One aspartate, at the start of a helix in the target, draws polar side chains from both chains of the antibody studied here. The target is the archaeal S-adenosylmethionine decarboxylase proenzyme, and the binder is an antibody Fv, a heavy and a light variable domain. Structures and outcomes alike come from a structure prediction model; no assay has measured any of this binding.

Target sequence: MKIEVGIQVISEICGCNPDIISKKEVLGPLLDKIVEEVGLTVLTHRHHQFKPGGVTSFYMLAESHLALHTWPEYGYCALDIFTCGDRNKALEASRRISKVLEAEDVKERVISRGVEEFEQKIKIKKAVTAFH

Starting design: VH: QVQLQQSDAELVKPGASVKISCKASGYNFTYFNMHWAKQKPEQGLEWIGYIILYNGRTKYNEKFKGKATLTADKSSSTAYMQLNSLTSEDSAVYFCKRSLEDHWGQGTTLTVSS VL: DIQMTQSPASLSVSVGETVTITCRASENIDVLLAWYQQKQGKSPQLLVYAANQLADGVPSRFSGSGSGTQYSLKINSLQSEDFGSYYCQHSLGGTRTFGGGTRLEIK

Structure prediction before any mutation:
């Protein structure tokens, strides 16, 4: 059994437009707008520009984080959102991000994150218990 | 140095087609889109469209759909624009432009004359 | 398509004056706007991108501003080399519409 503490949205965002994903001055404002409009609470963020193109964007959220890394030479973006809050906000952010990147194809996975409860097998092999 | 070198001026008859080239050098060709623009004498700039160079996908200004066809050859780092069914209204200077940077080709003058 | 309304269409001014050129977008373009200068017979040159970022080598007498649907290019202390044509262009989404242009002439 797992006690869920949050979810992680992982998206392979393909067929993106280099005009949008190559420079932080274009991508940054678009991401900032989406994060604000879906109601994610930003504690801090950074957009990092790679040469000749490509951006890594990171948002530290009250609800955990959102990260995007772009490869304009492949039209590919890797999106990762972890949230311990409202999962609908994370899913909406993912959807809006893929749209503004002009993606042709998106493969999204939602992963439950949490603590495993273990079952004690108290009566399994009394000899193993004697190893203590 | 980033450079966009366009093909020479063309003089063509009405009804013909022309293919203008834009050879890129000094950067990784597929990192940026290639845009094309039209400028008639003493008139403003019109955006024609762009081609996404890593996959060949295009976007056109509605005005130029059916008139312009954008292609590219990644192995030669060259973008192309073909203009079809030429009329005198197609007489203009045509520019290629790398998106996100101030890098324009020198322009290709097209004259469509009987 | 997003339409760009640029004004004025032409302007006759003297060296040393301050000039403001405006562009209005038909919808919010999220500061995704560039300004170009074009001299007679030359290719356009980028002045400003992302509404307010000066391109490399552009003199500080040029400045861009605006947000939403309203944007401006300001030229302080106009120099003789600043005469020519100016264009705005949006870069939101799949289209790249230019404004109609502003011809800046010496008085």

Residues are numbered sequentially along each chain. The aspartate is the target's Asp19. In the starting design, heavy Asn33, His35 and Ser99 hydrogen-bond to it, and light Arg96 forms a salt bridge with it. Around it lie target loops bearing Gly15, Pro18, Pro52 and Glu73, and helices bearing Ser22, Lys23, Glu25 and Lys33. Heavy Tyr31 and Tyr54 cover much of the loop surface, while heavy Arg57 pairs with Glu104. Each step below makes two swaps in the best design so far, beginning with this one.

Q: Heavy Asn55, in CDR-H2, lightly touches the target's Glu104, and light Ala50, in CDR-L2, lightly touches Glu25. What happens with glutamine in place of Asn55 and threonine in place of Ala50?

A: The pair is predicted to bind worse, so the starting design stays the best so far. Gln55 adds a slight touch on Gly15 and Thr50 one on Val26. Neither swap builds a firm contact, and the contacts do not explain the drop.

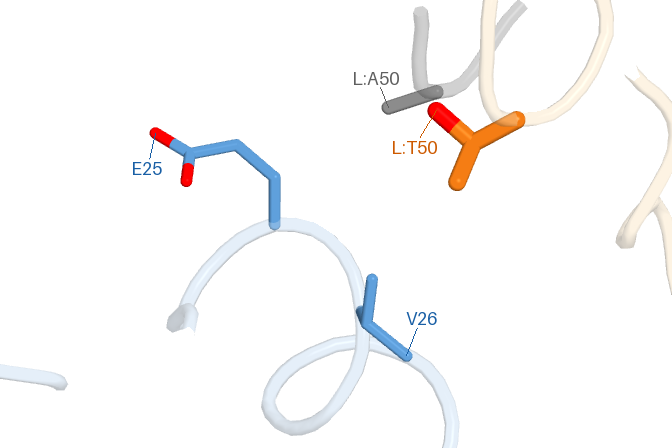
Threonine in place of light Ala50, near the target's Glu25 and Val26; the old side chain is gray, the new one orange and the target's residues blue. Each close-up shows one of several predicted models, with close polar atoms joined by dashes; a bond that most other predictions lack is treated as absent in the text.

Q: Heavy Ser99, in CDR-H3, hydrogen-bonds to Asp19, and light Gln53, in CDR-L2, lightly touches Glu25. How does the design fare with glycine in place of Ser99 and asparagine in place of Gln53?

A: It outperforms its parent in silico, and both swaps are carried forward. Yet Gly99 only grazes Asp19, and Asn53 has no lasting contact with the target. The gain is not visible in the contacts. Perhaps the serine's hydrogen bond is dispensable because other polar residues still hold Asp19.

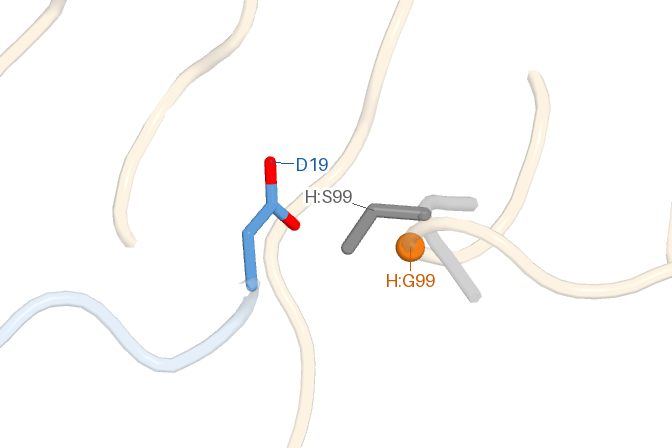
Glycine in place of heavy Ser99, beside the target's Asp19.

Q: In CDR-H1, heavy Asn28 brushes Pro52. Heavy Tyr31 hydrogen-bonds to Ser22 through its backbone and to Glu73, and lies against Pro52, Gly53, Pro72 and Glu73. Does it matter if glycine takes the place of Asn28 and asparagine the place of Tyr31?

A: Hardly: predicted binding is about the same, and the best design so far is kept. Asn31 retains the backbone bond to Ser22 and the contact with Pro52 but loses the rest, as might be expected of a smaller side chain. Whether Gly28 offsets that loss cannot be told from the pair.

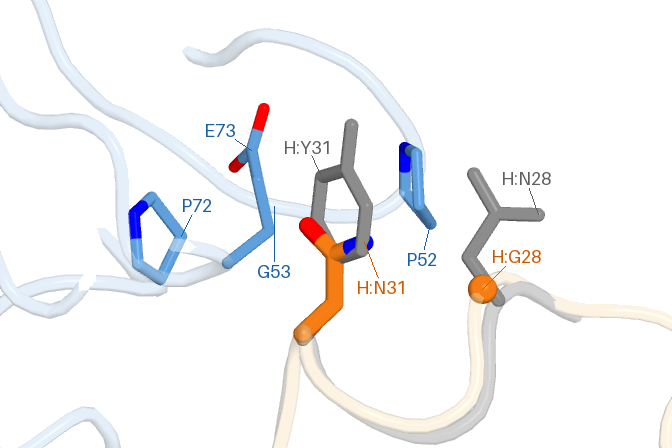
Asparagine in place of heavy Tyr31 and glycine in place of heavy Asn28, with the target's Pro52, Gly53, Pro72 and Glu73.

Q: Glycine again replaces heavy Asn28, still next to Pro52, this time with lysine in place of heavy Arg57. That arginine, in CDR-H2, forms a salt bridge with Glu104 and rests against it. What is the effect?

A: The two swaps together are predicted to improve binding, and this becomes the best design so far. Lys57 keeps both the salt bridge and the close contact, probably because it too is positively charged. That accounts for nothing being lost, but not for the gain, which cannot be assigned to either swap.

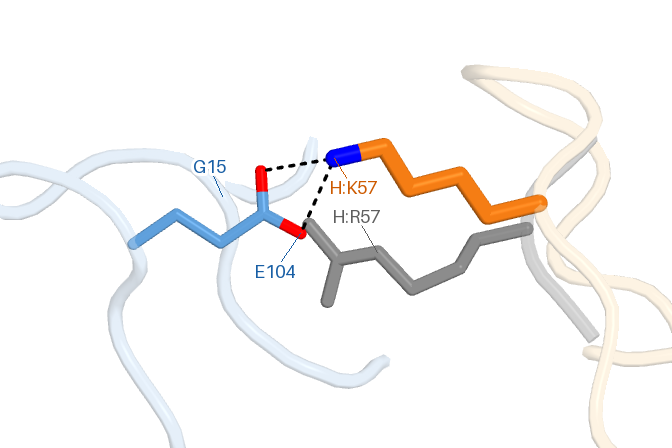
Lysine in place of heavy Arg57, with the target's Gly15 and Glu104.

Q: Two neighboring glycines in CDR-L3 come next: light Gly93 grazes Glu102, and light Gly94 has no stable contact with the target. What do two arginines in their places do?

A: The design underperforms in silico, and its parent remains the best so far. Arg93 still only grazes Glu102, while Arg94 gains a salt bridge with it, as opposite charges allow. A new charge pair is evidently no guarantee of a better prediction, and the contacts do not show what it costs.

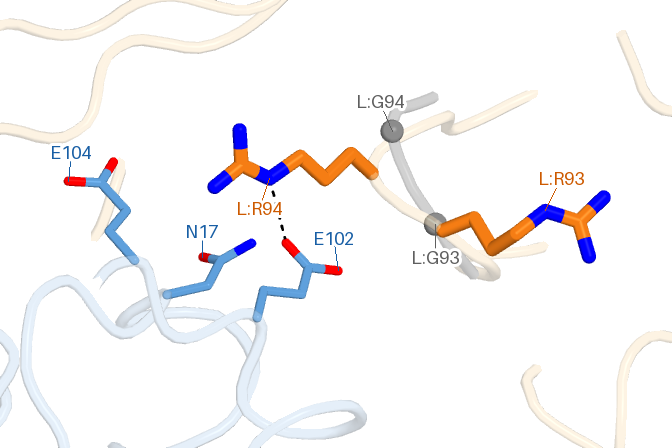
Arginines in place of light Gly94 and Gly93, with the target's Asn17, Glu102 and Glu104.

Q: Heavy His35, in CDR-H1, hydrogen-bonds to Asp19, and light Tyr49, a framework residue, lies against Glu25. Can phenylalanine replace His35 while threonine replaces Tyr49?

A: Not without a predicted cost: the pair is expected to bind worse, and it is set aside. Phe35 has no lasting contact with the target, and Thr49 only skims Glu25. The likely reason is lost contact at both places, since phenylalanine's side chain cannot hydrogen-bond to Asp19 and threonine is much smaller than tyrosine.

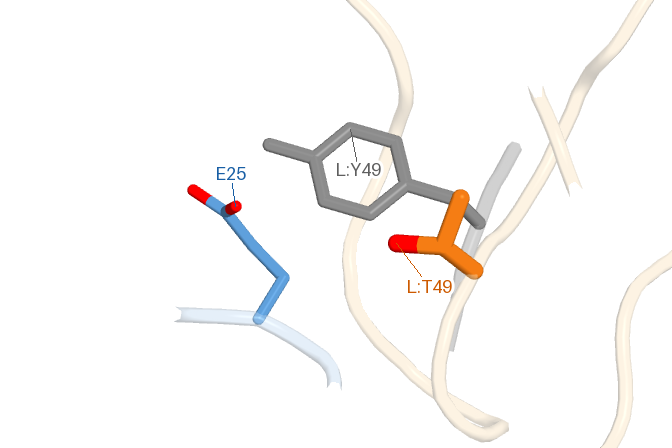
Threonine in place of light Tyr49, beside the target's Glu25.

Q: Heavy Tyr54, in CDR-H2, hydrogen-bonds to the backbone of Gly15 and Cys16 and nestles among Gly15, Pro18, Glu73, Tyr74 and Gly75. Its neighbor Asn55 lightly touches Glu104. What follows from tryptophan in place of Tyr54 and histidine in place of Asn55?

A: A large predicted loss, so the best design so far stands. Trp54 still covers Glu73, Tyr74 and Gly75, but its hydrogen bonds and its contacts with Gly15 and Pro18 are gone. His55 touches Glu104 as lightly as before. Tryptophan is aromatic but lacks tyrosine's hydroxyl, which may be part of the problem.

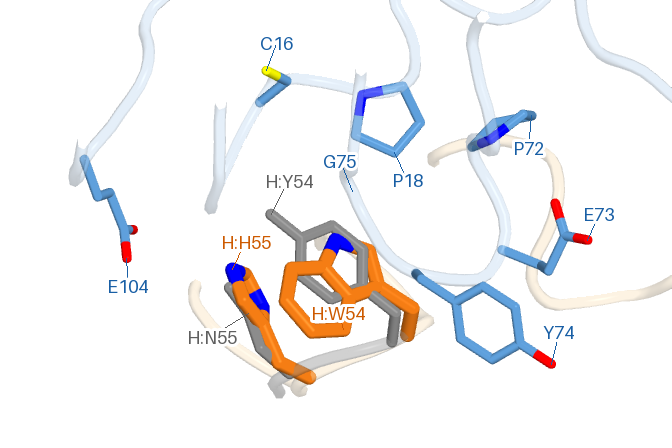
Tryptophan in place of heavy Tyr54 and histidine in place of heavy Asn55, with the target's Cys16, Pro18, Pro72, Glu73, Tyr74, Gly75 and Glu104.

Q: Now glycine replaces heavy Tyr54, whose contacts are those just described, and tyrosine replaces heavy Phe32, a CDR-H1 residue set against Ser22, Lys23 and Pro52. How does this compare?

A: It is predicted to bind far worse, and nothing is carried forward. Gly54 merely grazes Glu73, and Tyr32 has only light contacts with Pro18, Lys23 and Pro52. Light Asn53 gains a contact with Glu25, evidently too little to compensate. Glycine has no side chain to fill tyrosine's place, a likely contributor, though Tyr32 may share the blame.

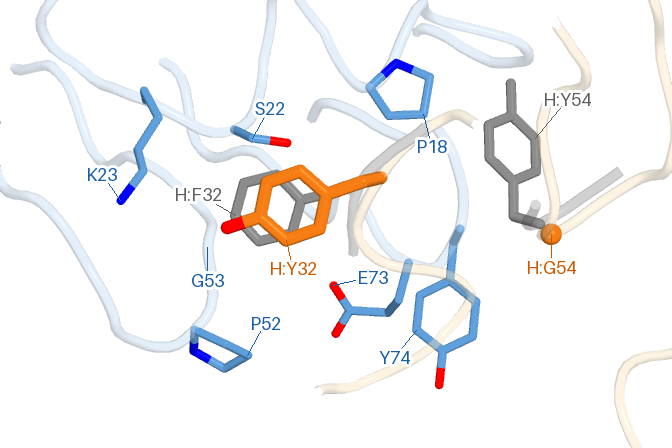
Glycine in place of heavy Tyr54 and tyrosine in place of heavy Phe32, with the target's Pro18, Ser22, Lys23, Pro52, Gly53, Glu73 and Tyr74.

Q: Heavy Ile52, in CDR-H2, sits against Pro18, while light Leu32, in CDR-L1, has no lasting target contact. What if aspartate replaces Ile52 and phenylalanine replaces Leu32?

A: This step is predicted to impair binding, and the best design so far is unchanged. Phe32 reaches the target's Val26 and Leu30, and light Leu92 gains Ile20. Asp52 stays near Pro18, but heavy Tyr50 loses its hydrogen bond to Asn17, and Tyr54 loses Pro18 and its bond to the Cys16 backbone. A charged aspartate probably suits proline less well than a greasy isoleucine.

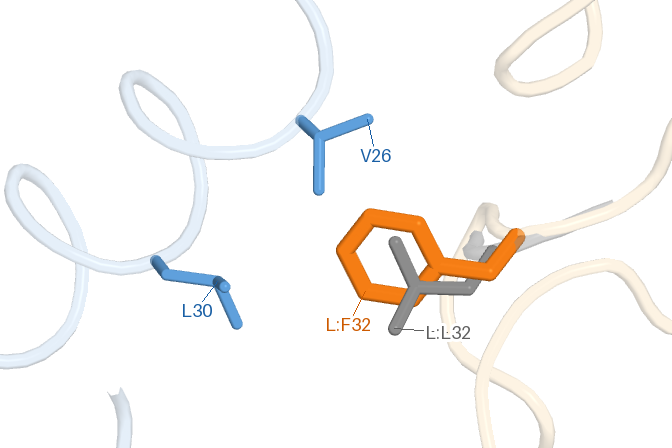
Phenylalanine in place of light Leu32, with the target's Val26 and Leu30.

Q: Heavy His35 and light Tyr49 change again, from their contacts with Asp19 and Glu25. Do arginine at 35 and lysine at 49, both positively charged, suit these acidic residues better?

A: The prediction says no, by a wide margin, and the parent is kept. Arg35 does form a salt bridge with Asp19, but light Arg96 loses its own, and heavy Tyr50 loses its hydrogen bond to Asn17. Lys49 only skims Glu25. The bulkier Arg35 may be displacing partners that already serve Asp19.

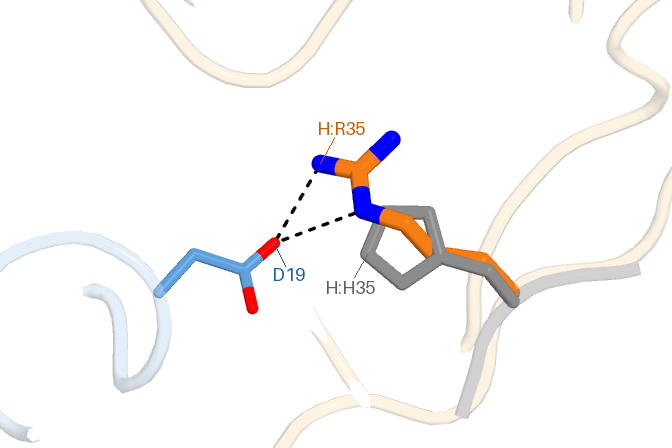
Arginine in place of heavy His35, with the target's Asp19.

Q: Heavy Thr30, in CDR-H1, hydrogen-bonds to the backbone of Glu73. Next to it, Tyr31 bonds to Ser22 through its backbone and to Glu73, and touches Pro52, Gly53 and Glu73. How do isoleucine at 30 and asparagine at 31 perform?

A: Together they underperform in silico, leaving the best design so far in place. Asn31 keeps the bonds to Ser22 and Glu73 and adds one to the Gly53 backbone. Ile30 lies against Glu73 without a hydrogen bond, which its hydrocarbon side chain cannot make; that loss may matter.

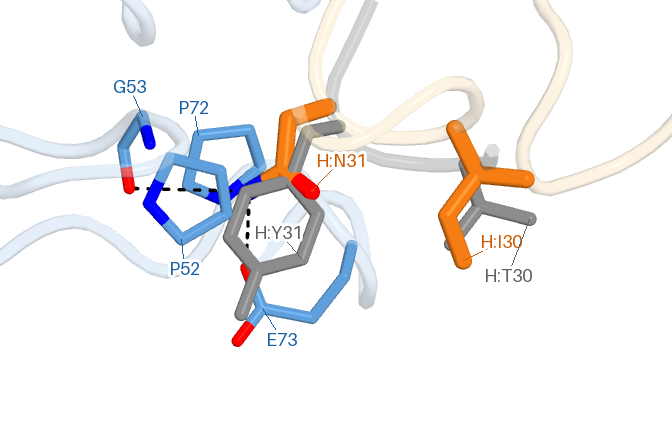
Asparagine in place of heavy Tyr31 and isoleucine in place of heavy Thr30, with the target's Pro52, Gly53, Pro72 and Glu73.

Q: Heavy Asn33, in CDR-H1, hydrogen-bonds to Asn17 and Asp19 and lies against Pro18 and Asp19. Light Leu32 has no lasting target contact. Would glutamine for Asn33 and glutamate for Leu32 be tolerated?

A: Predicted binding is far worse, and both swaps are dropped. The model cannot place this complex reliably, so no new contacts can be read. Glutamine carries the same amide on a longer side chain, which may not fit here, but the glutamate could equally be at fault.

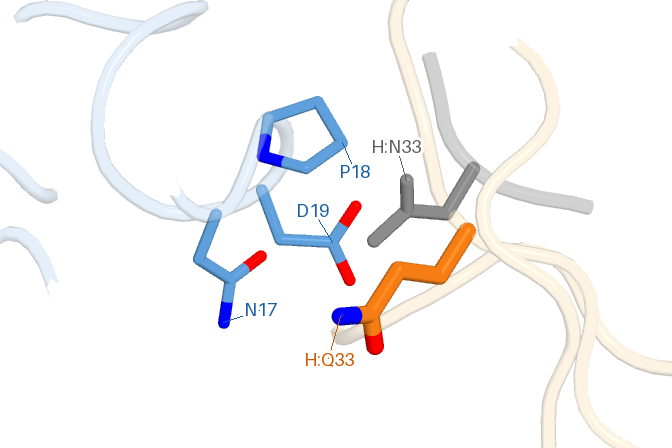
Glutamine in place of heavy Asn33, with the target's Asn17, Pro18 and Asp19.

Q: Heavy His35 holds Asp19 by a hydrogen bond, and heavy Leu100, in CDR-H3, rests on Asp19 and Val26. What do asparagine in place of His35 and isoleucine in place of Leu100 bring?

A: The new pair is predicted to bind worse than its parent, which stays the best so far. Ile100 keeps both of leucine's contacts, whereas Asn35 only grazes Asp19. Asparagine is polar but smaller than histidine, so the weakened hold on Asp19 is a plausible cause.

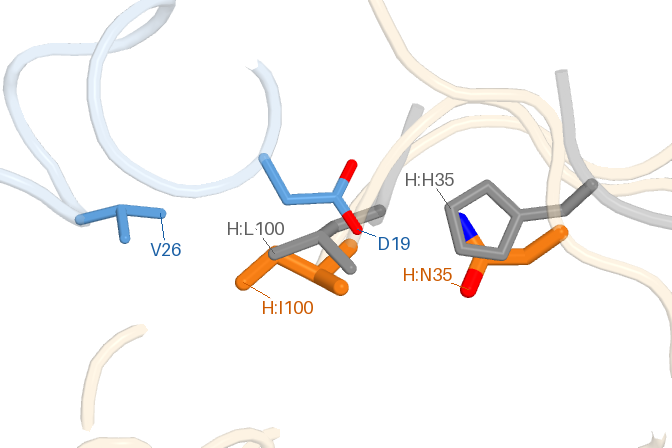
Isoleucine in place of heavy Leu100 and asparagine in place of heavy His35, with the target's Asp19 and Val26.

Q: Heavy Tyr27, in CDR-H1, lies against Pro52, and heavy Glu101, in CDR-H3, lightly touches Val26. What changes with phenylalanine in place of Tyr27 and aspartate in place of Glu101?

A: Predicted binding declines, and neither swap is kept. Asp101 gains a salt bridge with Lys23, and light Leu32 gains Val26. Against that, Phe27 has no lasting contact, and heavy Phe32 loses Ser22 and Lys23. The new charge pair apparently does not repay those losses.

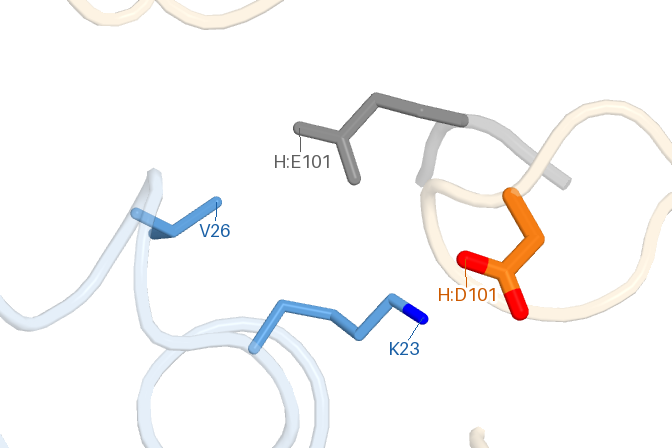
Aspartate in place of heavy Glu101, with the target's Lys23 and Val26.

The overall best is therefore the design with heavy Gly28, Lys57 and Gly99 and light Asn53. It is predicted to bind far better than the starting design, with a confidently modelled interface.

Final design: VH: QVQLQQSDAELVKPGASVKISCKASGYGFTYFNMHWAKQKPEQGLEWIGYIILYNGKTKYNEKFKGKATLTADKSSSTAYMQLNSLTSEDSAVYFCKRGLEDHWGQGTTLTVSS VL: DIQMTQSPASLSVSVGETVTITCRASENIDVLLAWYQQKQGKSPQLLVYAANNLADGVPSRFSGSGSGTQYSLKINSLQSEDFGSYYCQHSLGGTRTFGGGTRLEIK

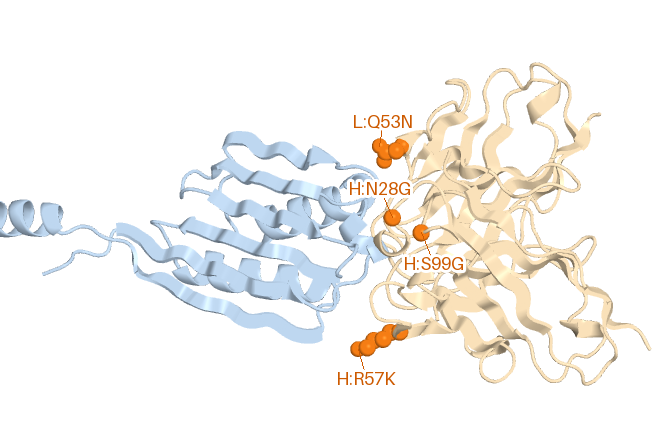
The whole final complex, with the target pale blue, the binder pale orange and the side chains that differ from the start as orange spheres.

What does this target want from a binder? The predictions favor a compact polar group facing Asp19: heavy Asn33 and His35, with light Arg96 supplying the positive charge. Phenylalanine, arginine and asparagine at heavy 35 all accompany losses, though always beside a second swap. At heavy 54 they favor tyrosine, which combines an aromatic ring with hydrogen bonds to the Gly15 and Cys16 backbone; tryptophan and glycine both come with large losses, again in pairs. Heavy Ile52 offers Pro18 a greasy surface, and heavy Phe32 does the same for Pro52. Heavy Thr30 suits the Glu73 backbone, while heavy 31 seems more forgiving, since asparagine there appears once in a neutral pair and once in a losing one. Near Glu104, a positive charge at heavy 57 is favored, and lysine serves. Light Tyr49 looks worth keeping against Glu25, although both of its replacements arrived together with changes at His35. What the predictions advise against is trading established contacts for a new charge pair: arginine at heavy 35 or light 94, and aspartate at heavy 101, each gain one in a design that is predicted to bind worse.